The target was a protein of the Rdx family, a group of small thioredoxin-like proteins. Its site combined the start of a helix with neighboring strands and loops, and the binder was a nanobody.

Target sequence: MARVEIEYCVPCGYRNRALQVAEGVLAGLETELDECRLTMGDHGVFVVRLDDEVVFDVSEDEFDVDAIVRTVRRAL

Starting nanobody: QVQLQESGGGLVQAGGSLRLSCVASGRLPDDSPTVWFRQAPGKERKFVAAINGEETDYAESVKGRFTISRDNAKNTVHLQMNSLKPEDTAVYYCHSFSSTTPDQYWGKGTQVTVSS

Residues are numbered sequentially along each chain, not by an antibody convention. All structures and outcomes here were computed, and no affinity was measured. Each step edited the best design so far, called the parent sequence.

The first step, Ala50Val/Phe97Gln, changed a CDR2 alanine resting on target Cys12 and a CDR3 phenylalanine lying against target Gly13, Tyr14 and Arg17. The pair was predicted to destabilize the complex and was discarded. Val50 shifted to target Pro11, while Gln97 hydrogen-bonded to Arg17 but left Gly13. A polar bond may have been poor compensation for a flat ring.

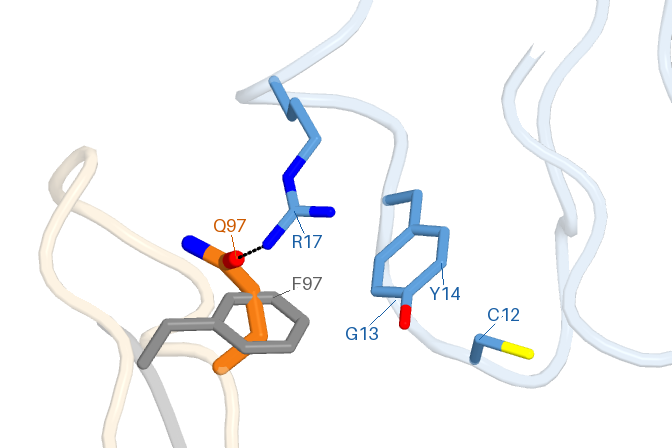
Phe97Gln is shown near target Gly13, Tyr14 and Arg17, with the old side chain gray, the new one orange and target residues blue. Here and below, any dashes link polar atoms that lie close in one sampled model; the text goes by what most predictions agree on, which may be fewer bonds.

Next came Asp57Leu/Gln104Trp. In CDR2, Asp57 had touched target Pro11 and hydrogen-bonded to His43, close to the like charge of Asp42; in CDR3, Gln104 had only grazed target Arg17 and Phe63. These edits were predicted to stabilize the complex and entered the parent sequence. Leu57 kept Pro11 but gave up the hydrogen bonds, while Trp104 nestled against target Tyr14, Arg17, Phe46, Val58 and Phe63. Covering this largely hydrophobic patch probably supplied the gain.

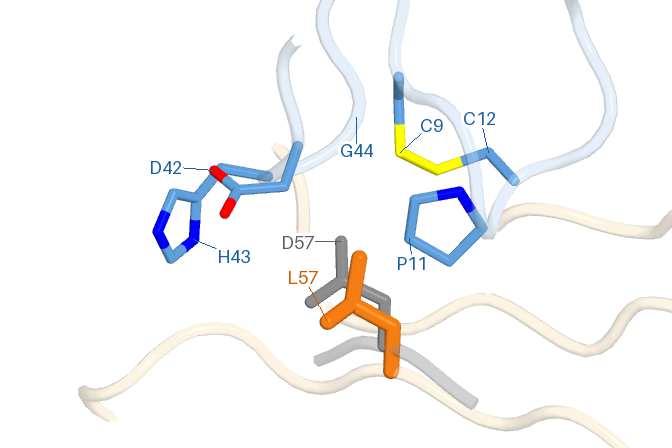
Asp57Leu is shown beside target Pro11, Asp42 and His43.

Val35Trp/Asn52Tyr replaced a CDR1 valine at the fringe of target Cys12 and Tyr14, and a CDR2 asparagine that touched Cys12 and bonded to the Pro11 backbone. The prediction was a strongly destabilized complex, and the parent sequence stayed. No reliable binding arrangement emerged, perhaps because the large rings could not fit.

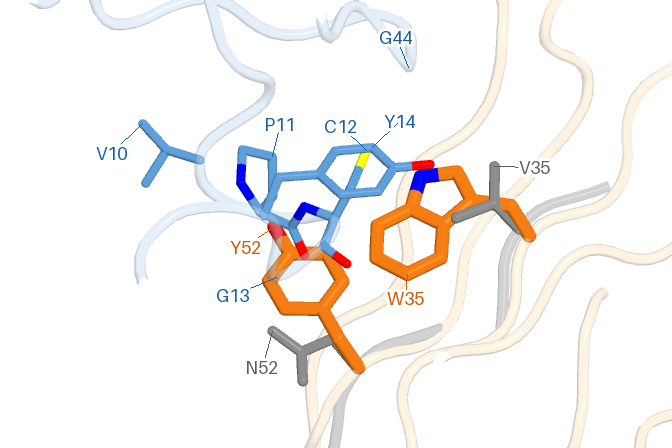
Val35Trp/Asn52Tyr is laid onto the parent's pose near target Pro11, Cys12 and Tyr14.

Pro33Leu/Val35Ser altered CDR1, where Pro33 had brushed target Cys12 and Gly13, and Val35 had brushed Cys12 and Tyr14. This pair was predicted to destabilize the complex severely and was dropped. The nanobody could not be placed with confidence. Such light contacts hardly explained the loss, so the original residues may have supported the nanobody's own shape.

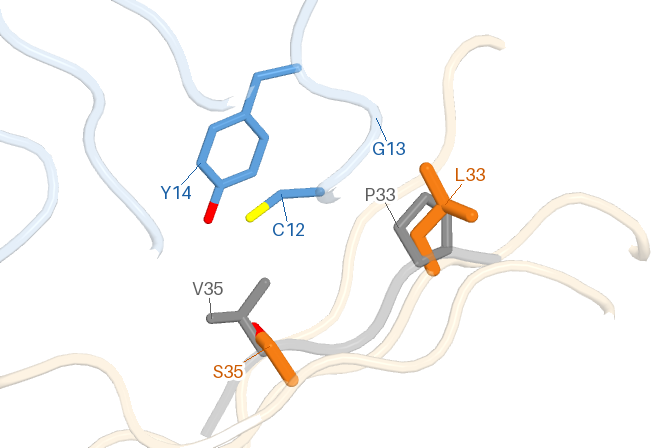
Pro33Leu/Val35Ser is shown with target Cys12, Gly13 and Tyr14.

Pro33Val/Leu57Tyr revisited that proline and changed the leucine resting on target Pro11. Destabilization was predicted, so neither edit was kept. Val33 only skimmed target Cys12, and Tyr57 found no partner beyond Pro11. The added bulk apparently earned nothing, and the binder's Ala50 lost Cys12.

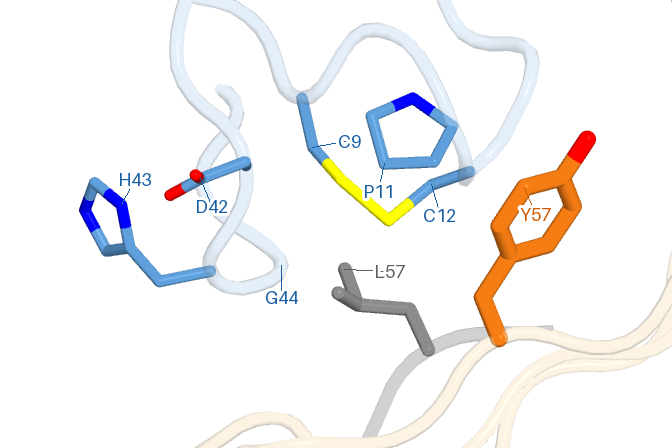
Leu57Tyr is shown near target Pro11, Asp42 and His43.

In CDR3, Ser99Thr/Pro102Trp changed residues whose backbones bonded to target Asn16 and Arg17, respectively. The variant was set aside, being predicted to destabilize the complex greatly. Trp102 reached Asn16 and kept its bond, but Thr99 lost steady contact, and the binder's Ser98 and Thr101 released Arg17. The loop had probably changed shape.

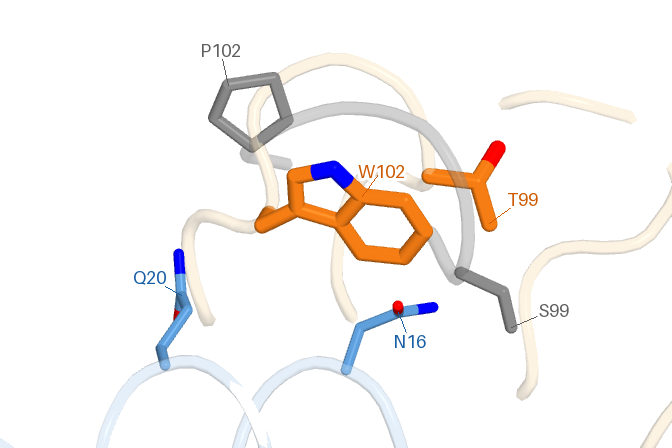
Ser99Thr/Pro102Trp is shown near target Asn16 and Gln20, with the old binder laid onto the new pose.

Val35Ile/Phe97Tyr enlarged the valine bordering target Cys12 and Tyr14 and added a hydroxyl to the ring covering Gly13 and Tyr14. A large predicted destabilization left the parent sequence unchanged. Both new residues touched Tyr14, and Tyr97 also met Arg17 and bonded to the Gly13 backbone. However, framework Phe37 and Trp106 lost target Ser59 and Val58, suggesting that the extra bulk displaced the nanobody.

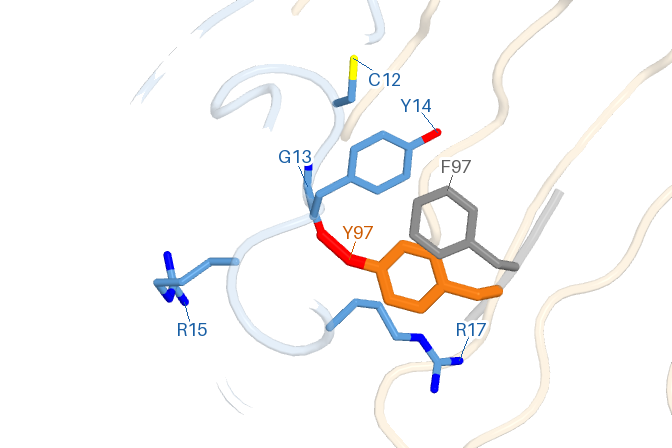
Phe97Tyr is shown against target Gly13, Tyr14 and Arg17.

The step Leu57His/Phe97Leu exchanged the leucine on target Pro11 and the ring on Gly13 and Tyr14. It was predicted to destabilize the complex and went no further. His57 touched target Pro11, Asp42 and His43, bonding to the His43 backbone, but Leu97 held only Tyr14, and the binder's Asn52 lost Pro11 and Cys12. These losses may have outweighed the new bond.

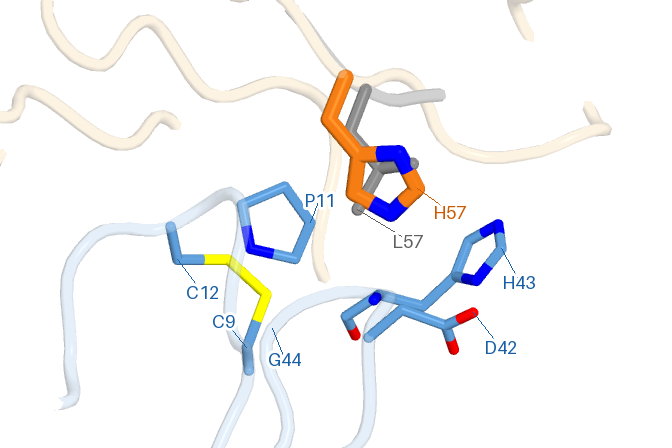
Leu57His is shown among target Pro11, Asp42 and His43.

Thr101Tyr/Trp104Tyr replaced a CDR3 threonine, whose backbone bonded to target Arg17, and the tryptophan on the hydrophobic patch. Modelling indicated a sharply destabilized complex, and both edits were abandoned. No dependable pose was found. Tyrosine may have covered the patch less well than tryptophan, though the change at 101 could also have disturbed the loop.

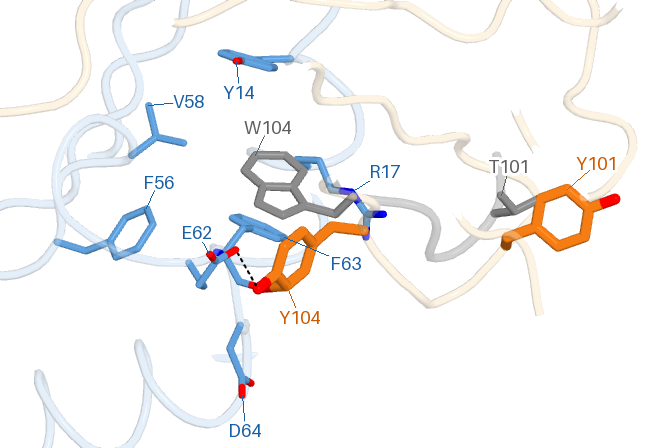
Thr101Tyr/Trp104Tyr is shown with target Tyr14, Arg17, Val58 and Phe63.

In CDR2, Asn52His/Glu55Ser changed the asparagine that held target Pro11 and Cys12 and a glutamate that just reached Pro11. The parent sequence was retained, since the pair was predicted to destabilize the complex. His52 moved to target Gly13, Ser55 had no lasting partner, and the binder's Trp104 slipped off target Phe46. A looser hold around Pro11 may have shifted the interface.

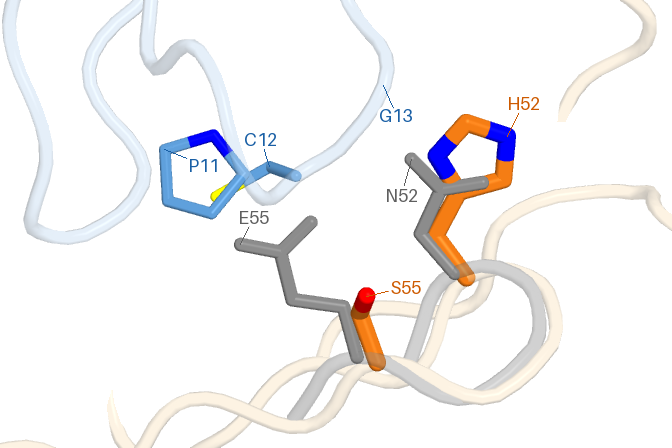
Asn52His/Glu55Ser is shown beside target Pro11, Cys12 and Gly13.

Tyr58Phe/Ser99Gln altered a CDR2 tyrosine with no steady target partner and the serine whose backbone bonded to target Asn16. Together they were predicted to stabilize the complex and were carried forward. Phe58 lightly touched target His43, Gln99 preserved the backbone bond, and the binder's His95 gained a hydrogen bond to target Tyr14. Other contacts were lost, including the bond from the binder's Pro102 to Arg17, so the source of the gain was unclear.

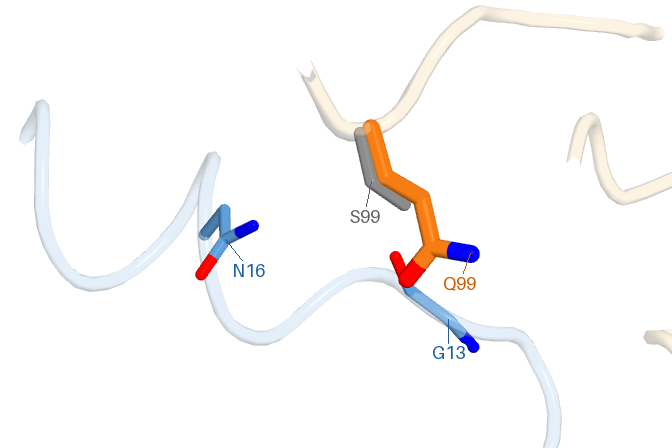
Ser99Gln is shown near target Gly13 and Asn16.

Ala59Asn/Trp104Gln changed a CDR2 alanine at the edge of target His43 and returned the tryptophan on the patch to glutamine. This was predicted to destabilize the complex markedly and was not adopted. Asn59 made no steady contact, and Gln104 held only target Phe63, through packing and a backbone bond. Uncovering the rest of the patch was the likely cost.

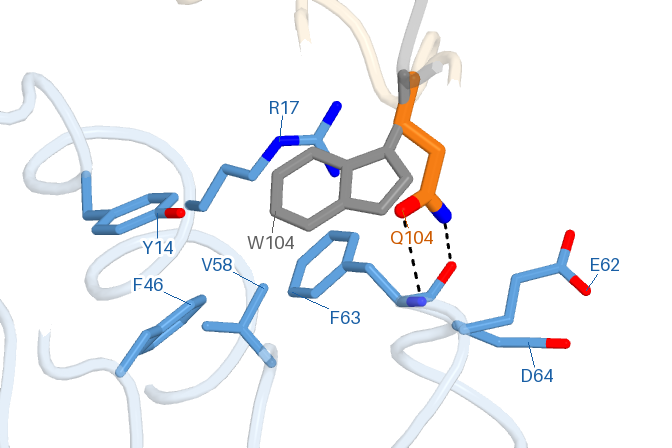
Trp104Gln is shown with target Tyr14, Arg17, Phe46, Val58 and Phe63.

Phe97Ile/Gln99Thr placed β-branched residues where the binder had covered target Gly13 and Tyr14 and bonded to Asn16. Strong destabilization was predicted, and the parent sequence stood. Ile97 kept only Tyr14, and Thr99 again lost Asn16. Since serine and glutamine both allowed that bond, branching beside the backbone may have hindered it.

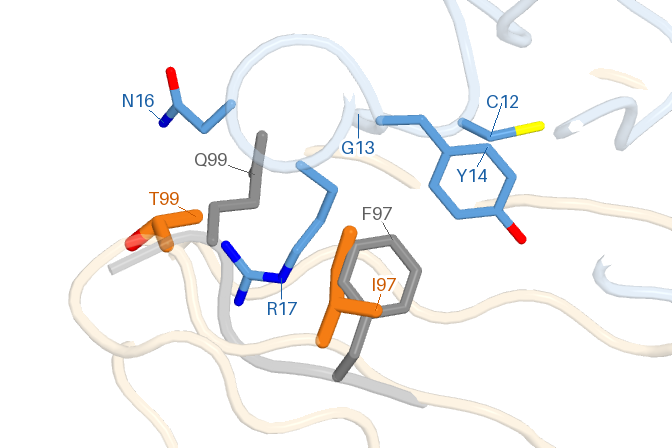
Phe97Ile/Gln99Thr is shown near target Gly13, Tyr14 and Asn16.

Ser98Gly/Pro102Gly stripped the side chains from a CDR3 serine, whose backbone bonded to target Arg17, and the proline that now only grazed it. The glycines were predicted to destabilize the complex substantially and were rejected. Both Arg17 contacts survived, although the binder's Phe37 lost target Ser59 and His95 lost its bond to Tyr14. Greater loop flexibility was a plausible cause.

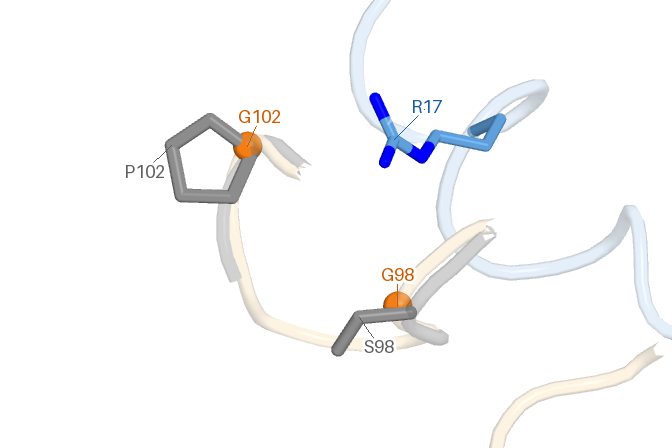
Ser98Gly/Pro102Gly is shown around target Arg17.

Pro33Leu/Pro102Glu replaced prolines in light contact with the target, the first at Cys12 and Gly13 and the second at Arg17. The complex was predicted to be greatly destabilized, and the prolines stayed. As in the earlier Leu33 variant, the pose was uncertain. Both prolines may have served mainly to stiffen their loops.

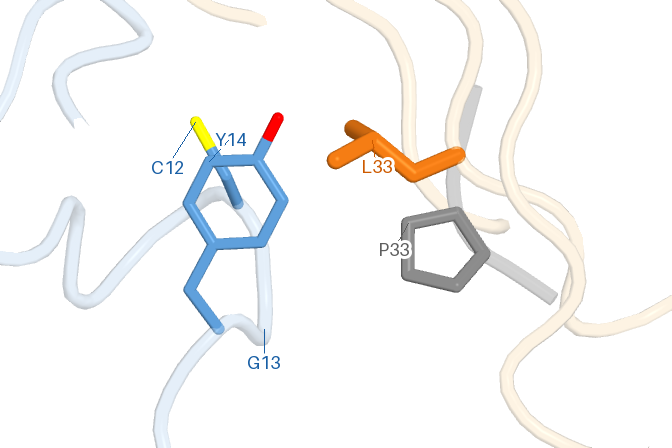
Pro33Leu is shown next to target Cys12, Gly13 and Tyr14.

Leu57Glu/Trp104Glu introduced acids for the leucine, now touching target Pro11 and Asp42, and the tryptophan on the patch. With severe destabilization predicted, the pair was discarded. Glu57 bonded to target His43 but approached Asp42. Glu104 formed a salt bridge with target Arg17 and held Phe63, yet lay near the like charge of Glu62. The salt bridge seemingly could not replace broad aromatic packing.

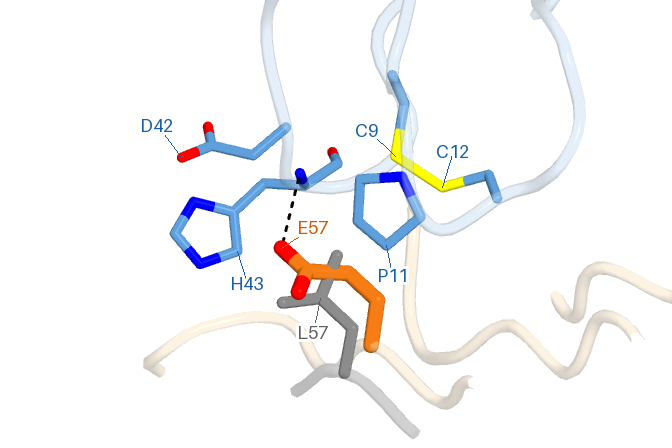
Leu57Glu is shown near target Pro11, Asp42 and His43.

Glu55Asp/Leu57Asp shortened the glutamate skimming target Pro11 and restored aspartate in place of the leucine on Pro11 and Asp42. This combination was predicted to stabilize the complex and became the parent sequence. Both aspartates rested on Pro11, and Asp57 regained its bonds to the side chain and backbone of target His43. Those bonds probably helped, which suggested that tryptophan, rather than leucine, had driven the earlier gain.

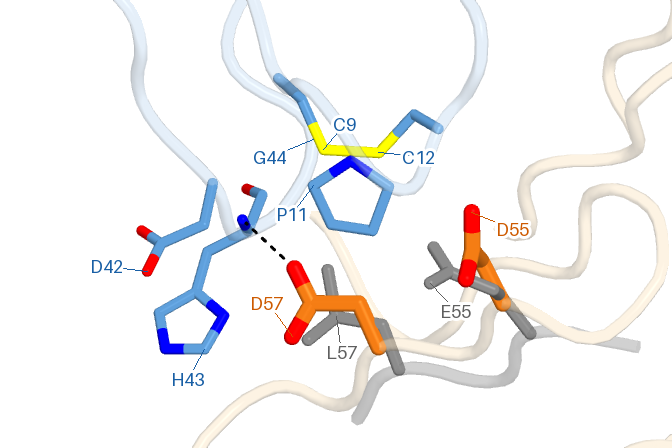
Glu55Asp/Leu57Asp is shown beside target Pro11, Asp42 and His43.

Phe97Ile/Asp103Glu changed the ring on target Gly13 and Tyr14 and a CDR3 aspartate whose backbone bonded to Arg17. It was predicted to destabilize the complex considerably and was not kept. Glu103 preserved the bond and Ile97 touched Tyr14 and Arg17, but Gly13 was lost, and the binder's Trp104 left target Phe46. Isoleucine again seemed a poor substitute for the ring.

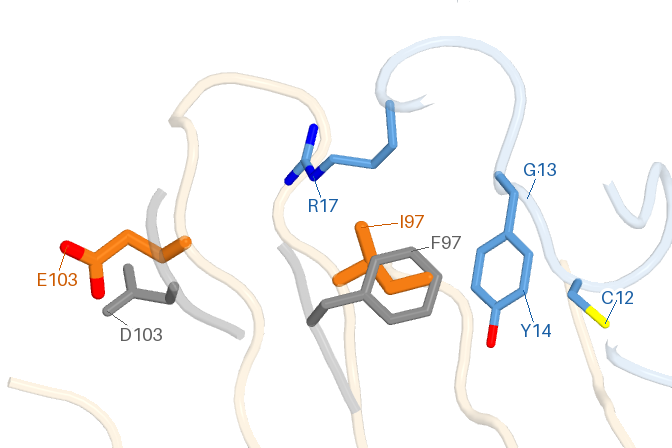
Phe97Ile/Asp103Glu is shown with target Gly13, Tyr14 and Arg17.

The best design overall carried Glu55Asp/Tyr58Phe/Ser99Gln/Gln104Trp, with Asp57 restored. Its interface was modelled with confidence, and its complex was predicted to be far more stable than the starting one.

Final nanobody: QVQLQESGGGLVQAGGSLRLSCVASGRLPDDSPTVWFRQAPGKERKFVAAINGEDTDFAESVKGRFTISRDNAKNTVHLQMNSLKPEDTAVYYCHSFSQTTPDWYWGKGTQVTVSS

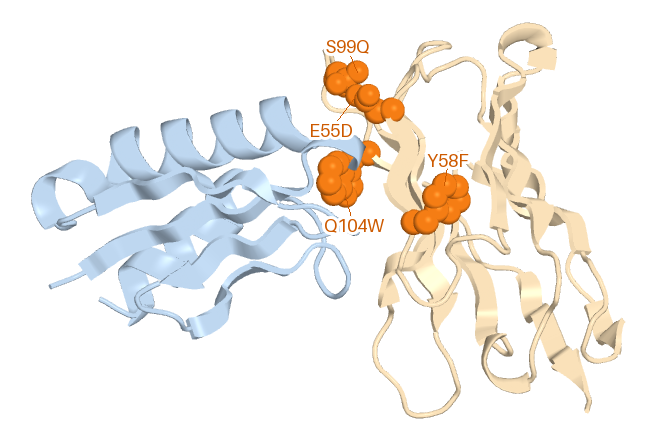
The final complex is shown with the target pale blue, the binder pale orange and the side chains that differ from the start as orange spheres.

Because edits came in pairs, individual preferences remained inferences. The predictions favored tryptophan at binder position 104, spanning target Tyr14, Arg17, Phe46, Val58 and Phe63, and phenylalanine at 97, lying over Gly13 and Tyr14. Every variant replacing either ring fared worse. They also favored a CDR3 whose backbone bonded to target Asn16 and Arg17, with serine at 98, glutamine at 99 and proline at 102. In CDR2, short aspartates at 55 and 57 suited target Pro11, with Asp57 and the Phe58 backbone bonding to His43.

The predictions argued against replacing the binder's Pro33 or Val35, putting rings at 52 or threonine at 99, and loosening CDR3 with glycines. Above all, they disfavored trading aromatic coverage at 97 or 104 for a new hydrogen bond or salt bridge.